The surface this nanobody covered was a stretch of beta strands bearing aromatic and charged side chains, bordered by loops. It belonged to a Paenibacillus enzyme of the catechol 2,3-dioxygenase-like lactoylglutathione lyase family. Every structure and outcome here came from computation, and none was confirmed by experiment.

Our target was: MNQMGSAAIVTSYIYIPVSDANRSGAWYAKHLGFQWNPELGQNIELRTTTGVWMFMRTDYPLPSAEDTARRPVFGLQVSDIQALHQSLQEQGQQVSAITEDEGGSIFVLTDPDGNQIEIWGGWPNLR

Our starting nanobody, numbered sequentially along its chain, was: EVKLVESGGGLVQPGGSLRLSCAASGSTSSLMFMGWYRQTPGKQRDLVADISNGGNPGYGDSVKGRFTISRDNTKNTVYLQMNSLKPEDTAVYYCYGLSSDGTYYWGQGTQVTVSS

The predicted pose of the binder on its target:
């Protein structure tokens, strides 16, 4: 018994507001490789390539396009941030410029409903 | 290893109500969502309503305000109260469960017919 002596976290999942689960499901599958079952109409279940569940909710408020204080709703570490950025840019997706600091390279991807996703290249190999 | 047993379907006139039940047994602690899809001949199954283990419901646009999903975790049972039924609601209704390993479990389906 280490900290609270009562309960351990069993699993985690996130909710993401969307306007149309078919549109967003297809978008996440196409651009980020998420698992999504198009054989089920308006299927809300997404799974990342690493097995994290994301559930699309059409009854949650969408992020405001005019909200300059928007923050990413979740983040993804990717193996080749430069390649992903270029591919998304060539496909006309809304991406910020790549910025770099002591924590590595980062850009923000915006989905069709204005949800922001932090894309991170991982810790720099500095030793 | 989840078994789903549906009940409550039938024939009803427009404007009427039905209540569907779906009892889950087996390895039910792995279910993250339960809910209902419906299917008309020649079309894909479309989401009607879903509910998480925490009781957070969601609805398809065509049934919002008319249908209510609820879950009794002590009985591992999901209910769908269908009010103000329309002929467009005629379909086979399938209970489903989504397991944390990505497996979908399906009931056998129950026919709902809304006929004037």
């Amino acid at each position: 018994m280490n900290q609270m002596g009562s309960a351990a976290i069993v699993t985690s999942y996130i909710y993401i507001p969307v306007s149309d689960a078919n549109r967003s499901g297809a978008w996440y599958a196409k651009h980020l490789g998420f698992q999504w079952n198009p054989e089920l109409g308006q299927n809300i279940e997404l799974r990342t390539t690493t097995g994290v569940w994301m559930f699309m909710r059409t009854d949650y408020p969408l992020p405001s396009a005019e909200d300059t204080a928007r923050r990413p709703v979740f983040g993804l570490q990717v193996s080749d941030i430069q390649a992903l950025h270029q591919s998304l840019q060539e496909q006309g997706q809304q991406v910020s410029a790549i910025t770099e600091d002591e924590g590595g390279s980062i850009f923000v991807l915006t989905d069709p409903d204005g949800n922001q996703i932090e894309i991170w290249g991982g810790w720099p190999n500095l030793r | 290893e989840v078994k789903l047993v549906e009940s409550g379907g039938g024939l009803v006139q427009p404007g009427g109500s039905l209540r569907l039940s779906c009892a889950a047994s087996g390895s039910t602690s792995s279910l993250m969502f339960m809910g209902w899809y419906r299917q008309t001949p020649g079309k894909q199954r479309d989401l009607v309503a879903d509910i998480s283990n925490g009781g957070n419901p969601g609805y398809g646009d065509s049934v919002k305000g008319r249908f209510t999903i609820s879950r009794d975790n002590t009985k591992n049972t999901v209910y769908l109260q269908m009010n103000s039924l329309k002929p467009e609601d005629t379909a086979v209704y399938y209970c489903y469960g989504l397991s944390s390993d990505g497996t979908y479990y399906w009931g056998q389906g129950t026919q709902v017919t809304v006929s004037s």

At the outset, the binder's CDR1 and CDR3 rested on the target's Trp53 and Phe55, CDR2 reached target Arg57, and the framework held the target loop from Pro38 to Gln42. Every change was made in the binder, on the running best.

We began with S52F/S99T. Ser52 in CDR2 had only grazed target Tyr15, and Ser99 in CDR3 target Trp53. Relative to the running best, the pair made the predicted interaction far weaker. No reliable pose emerged; perhaps the larger side chains lacked room.

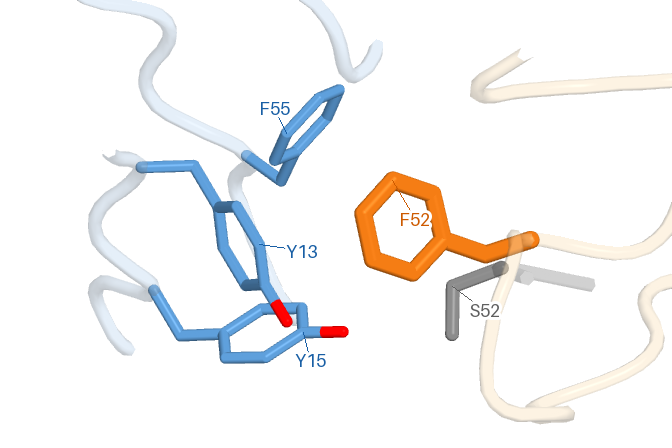
S52F near target Tyr13, Tyr15 and Phe55, with the old side chain gray, the new one orange and target residues blue. Dashes in these pictures mark polar contacts in a single prediction; the text goes by what most predictions agree on, which may be fewer bonds.

Next came Y104R in CDR3, where tyrosine had leaned on target Leu40 and hydrogen-bonded to Asn43 and Glu45. Introduced into this binder, it was a predicted improvement for binding and became the running best. Arginine kept the Leu40 contact and formed a salt bridge with Glu45, so complementary charge was the likely benefit.

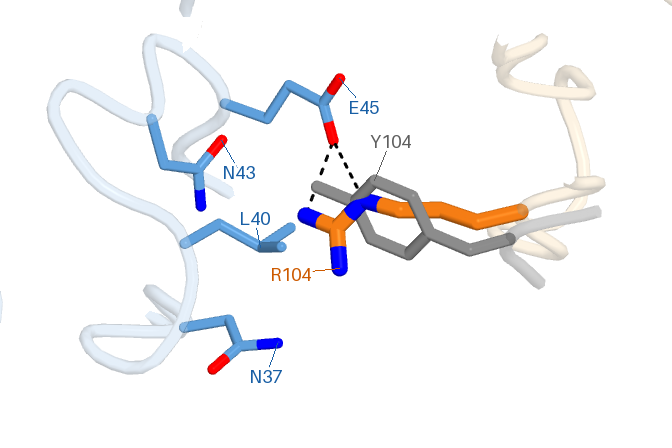
Y104R beside target Leu40, Asn43 and Glu45.

D50V/G58I altered CDR2. Asp50 had formed a salt bridge with target Arg57, while Gly58 had brushed Arg57 and Asp59. The prediction flagged this candidate as probably tighter than the running best, and we carried it forward. Val50 found no lasting partner, but Ile58 settled against target Ile44 and Arg57. A more hydrophobic CDR2 may have suited this patch, though neither change was tested alone.

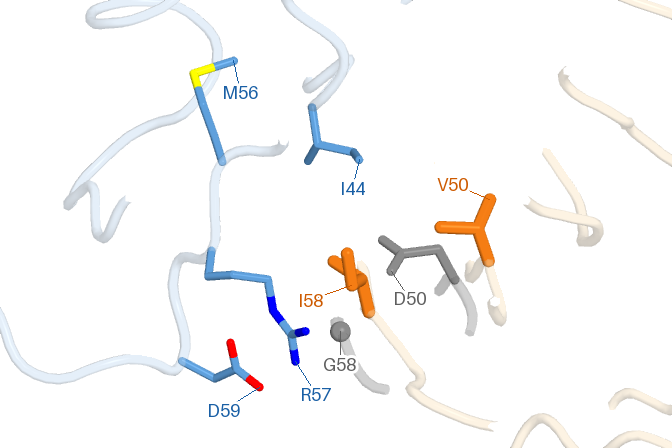
D50V/G58I near target Ile44, Arg57 and Asp59.

In S99G/G102S, both original CDR3 residues had skimmed target Trp53, and Gly102 also Arg47. In our computational screen, the pair was predicted to leave binding about unchanged, and we set it aside. Ser102 met Trp53 and hydrogen-bonded to Arg47, but binder Asp101 lost its backbone bond to that arginine, possibly an even trade.

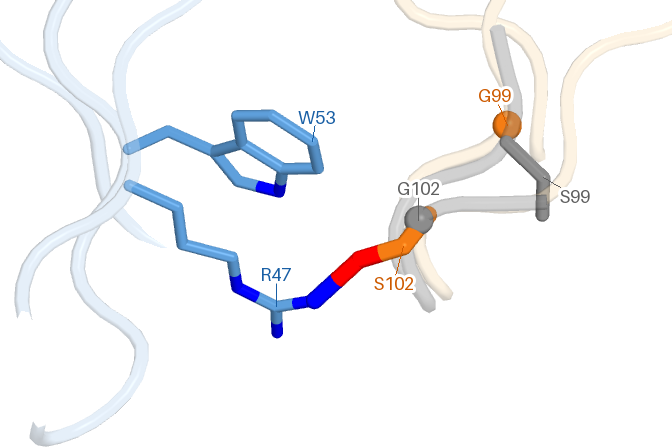
S99G/G102S beside target Arg47 and Trp53.

S99G/R104Q replaced the same serine along with the arginine paired to target Glu45. This variant was expected to bind much more weakly than the running best. It could not be placed with confidence. Since S99G had just been tolerated in another pairing, suspicion fell on the lost charge.

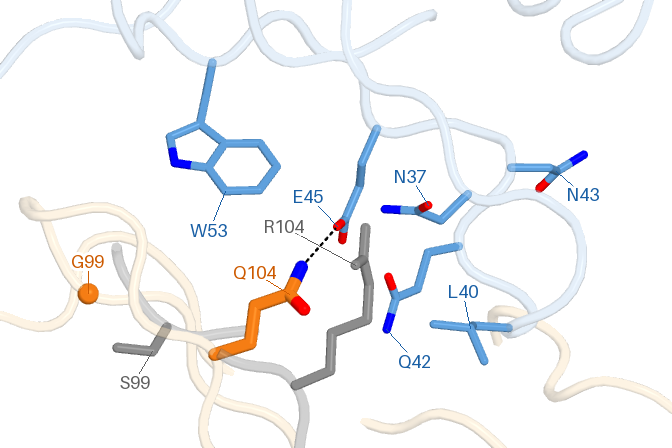
S99G/R104Q with target Leu40, Glu45 and Trp53.

N56F/I58G took us back to CDR2, where Asn56 had hydrogen-bonded to target Tyr15 and Arg57, and Ile58 had rested on Ile44 and Arg57. Relative to the running best, the modelled interaction was neither stronger nor weaker, so we did not keep it. Phe56 hardly reached Arg57 and Gly58 held nothing. Those lost contacts were apparently dispensable, which cautioned against crediting Ile58 for the earlier gain.

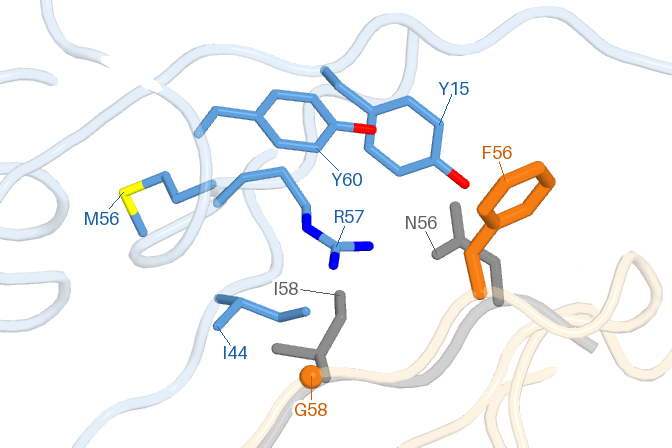
N56F/I58G among target Tyr15, Ile44 and Arg57.

Then came Y96P/S100I in CDR3. Tyr96 had both pressed against and hydrogen-bonded to target Glu45, and Ser100 had made a backbone hydrogen bond with Trp53. Together the changes were a large predicted setback for binding, leaving no trustworthy pose. Proline may have distorted the base of the loop, besides removing the hydroxyl.

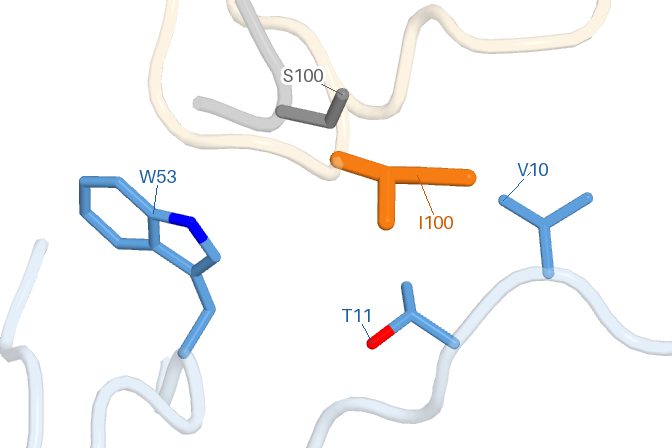
S100I near target Val10, Thr11 and Trp53.

Y59N/R104H exchanged a CDR2 tyrosine lightly touching target Thr58, and the arginine on Leu40 and Glu45. The prediction flagged it as probably far looser than the running best. His104 touched target Gln42 and offered Glu45 only a hydrogen bond, while binder Met32 slipped off target Tyr13 and Phe55. Histidine, shorter and mostly uncharged, was plausibly a poor substitute, although Asn59 may have contributed.

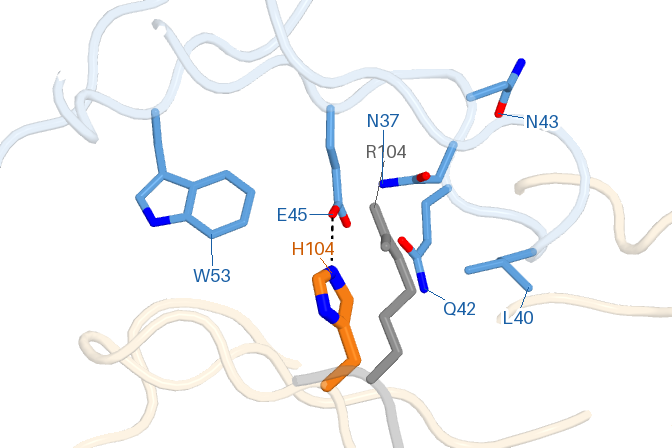
R104H among target Leu40, Gln42 and Glu45.

F33Y/L98K involved the middle of the interface. Phe33 in CDR1 had lain on target Phe55, and Leu98 in CDR3 on Glu45, Trp53 and Phe55. Our screen predicted sharply weakened binding, with no dependable pose. Burying a charge or a hydroxyl against those rings may have been costly, even with Glu45 nearby.

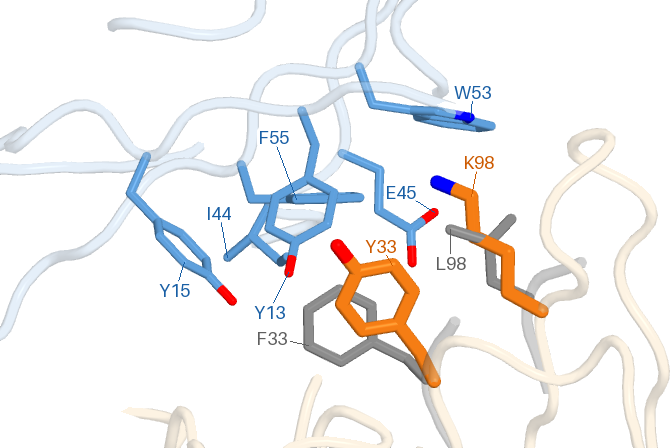
F33Y/L98K laid onto the earlier design's pose, with target Glu45, Trp53 and Phe55.

With P57A/Y96E, we replaced a CDR2 proline whose backbone bonded to target Arg57, and the tyrosine on Glu45. The variant was predicted to show far weaker binding than the running best. Its placement was uncertain, but a glutamate facing target Glu45 could well have been repelled.

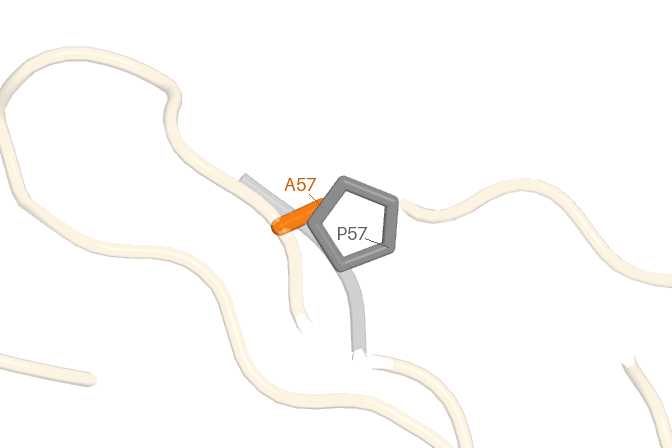
P57A, with no target residue close enough to be drawn.

Y96P was also tried alone, again replacing the partner of target Glu45. Relative to the running best, it made the predicted interaction much weaker, and no convincing pose remained. This change therefore sufficed without S100I. As glutamate had also fared badly, the tyrosine's ring and hydroxyl probably mattered, beyond any backbone strain from proline.

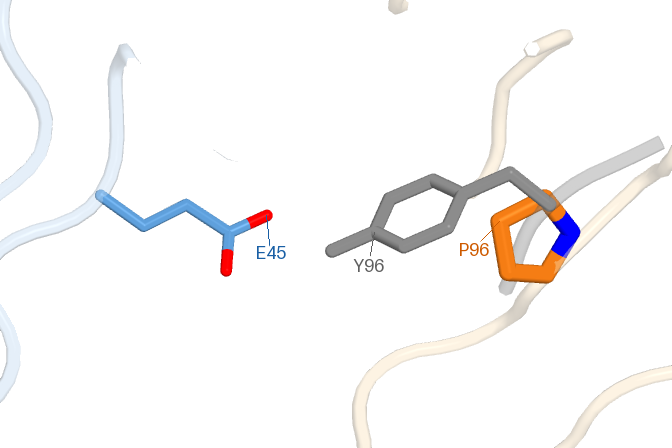
Y96P beside target Glu45.

N56F/R104Y replaced the asparagine bonded to target Tyr15 and Arg57, and the arginine on Leu40 and Glu45. Introduced into this binder, it was a predicted setback. Phe56 again scarcely met Arg57. Tyr104 recovered its hydrogen bonds to target Asn43 and Glu45 without a salt bridge, and binder Leu98 left target Phe55. The result fitted the earlier preference for arginine.

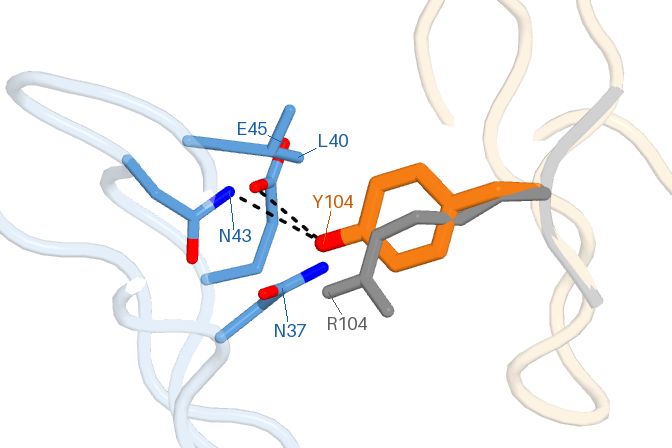
R104Y with target Leu40, Asn43 and Glu45.

In M32L/P57A, the CDR1 methionine had spanned target Tyr13, Trp53 and Phe55, and the proline had bonded to Arg57. The prediction flagged it as probably indistinguishable from the running best, which stayed. Leu32 retained only Trp53, seemingly enough, and Ala57 preserved the backbone bond. That pointed to Y96E as the likelier cause of the P57A/Y96E loss.

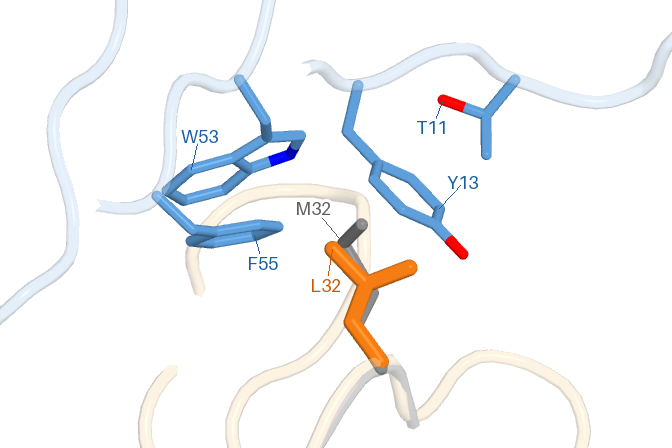
M32L near target Tyr13, Trp53 and Phe55.

F33L/S52V changed the phenylalanine lying on target Phe55 and a serine that by then had no steady partner. In our screen it was predicted to strengthen binding, and it became the running best. Leu33 rested on target Glu45, Val52 nestled against Tyr15 and Phe55, and binder Asn53 met target Tyr13. Arg104 left Leu40 but kept its salt bridge. The two changes may have shared out the space, with a compact valine fitting where phenylalanine perhaps had not.

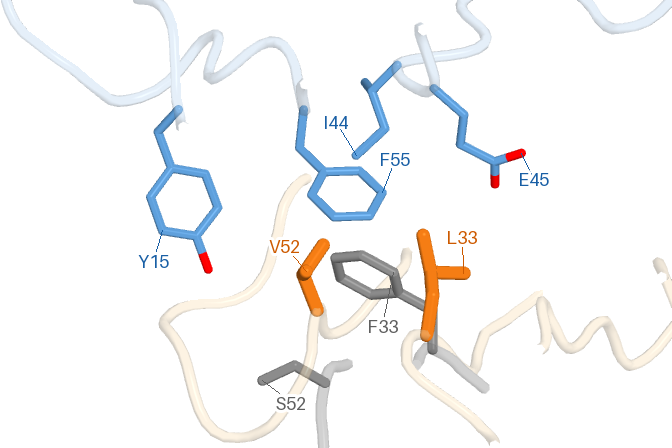
F33L/S52V among target Tyr15, Glu45 and Phe55.

I58P/G102H replaced the isoleucine on target Ile44 and Arg57, and the glycine at the fringe of Arg47 and Trp53. This variant was expected to bind far more weakly than the running best, and it lacked a credible pose. Glycine at 58 and serine at 102 had been tolerated, so proline's rigidity or histidine's bulk seemed likelier causes than lost contacts.

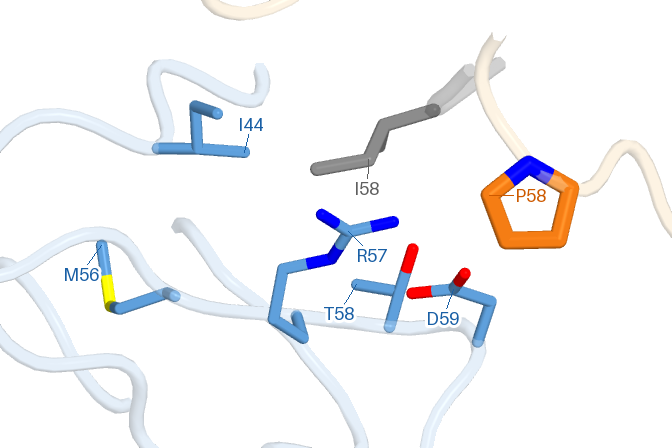
I58P laid onto the earlier design's pose, near target Ile44 and Arg57.

L33V/R104A shortened two side chains that had met target Glu45, by packing and by salt bridge respectively. Relative to the running best, the predicted interaction was much weaker. Val33 touched target Phe55, and Ala104 only grazed Gln42. Binder Gln44 and Arg45 also lost hydrogen bonds to the target loop, suggesting that the whole interface had shifted.

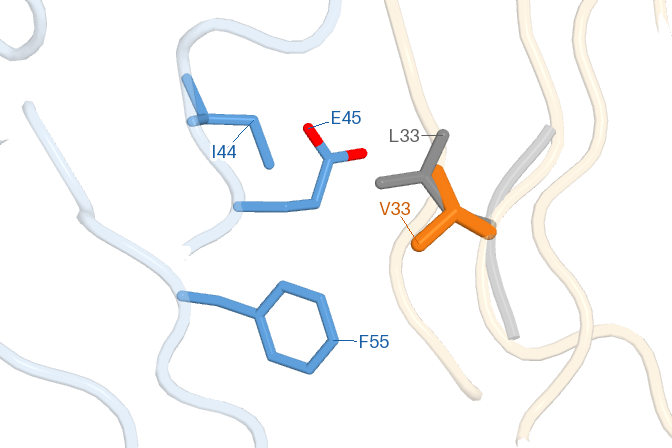
L33V near target Ile44, Glu45 and Phe55.

L33F/R104G changed those same partners of target Glu45. It was a predicted setback for binding. Phe33 lay against target Ile44 and Glu45, while Gly104 made no lasting contact. The missing salt bridge probably hurt, but the contacts did not clearly explain why this candidate lost less than the alanine one.

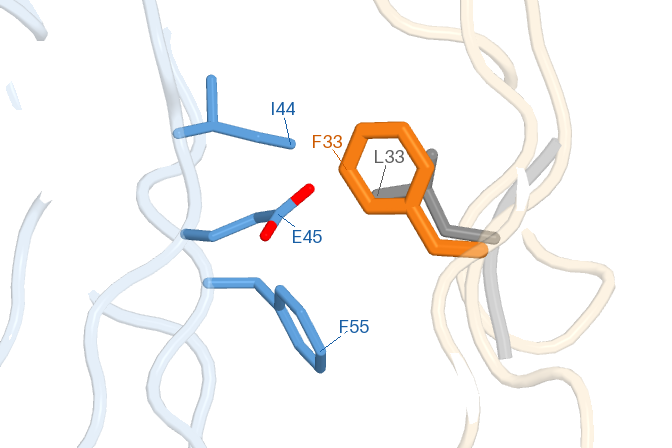
L33F beside target Ile44, Glu45 and Phe55.

The overall best thus carried F33L/D50V/S52V/G58I/Y104R. It had a confidently modelled interface and was predicted to bind far better than the start.

Its sequence was: EVKLVESGGGLVQPGGSLRLSCAASGSTSSLMLMGWYRQTPGKQRDLVAVIVNGGNPIYGDSVKGRFTISRDNTKNTVYLQMNSLKPEDTAVYYCYGLSSDGTRYWGQGTQVTVSS

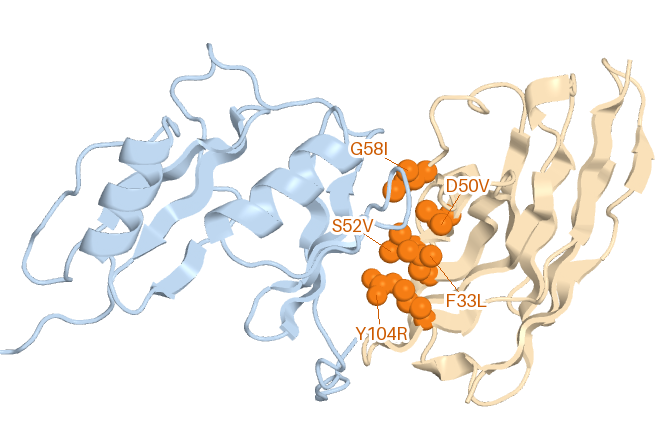
The final complex, with the target pale blue, the binder pale orange and side chains differing from the start as orange spheres.

So what did the predictions favor against this target? Most clearly, they favored attending to its Glu45, with a long, positive arginine at binder position 104 and a tyrosine at 96. Over the target's Tyr13, Tyr15, Trp53 and Phe55, they favored medium or small hydrophobic side chains: leucine at binder position 98, methionine or leucine at 32, and valine at 52 together with leucine at 33. Valine at 50 and isoleucine at 58 jointly suited the patch around target Ile44, although the isoleucine appeared replaceable. The framework's hold on the target loop, including binder Tyr37 and Trp106 on Leu40, remained in the best design but was never varied.

The predictions argued against giving up the charge at 104 and against proline or an acid at 96. Less certainly, because these came only in pairs, they disfavored lysine at 98 with tyrosine at 33, proline at 58, and bulky rings at 52 or 102.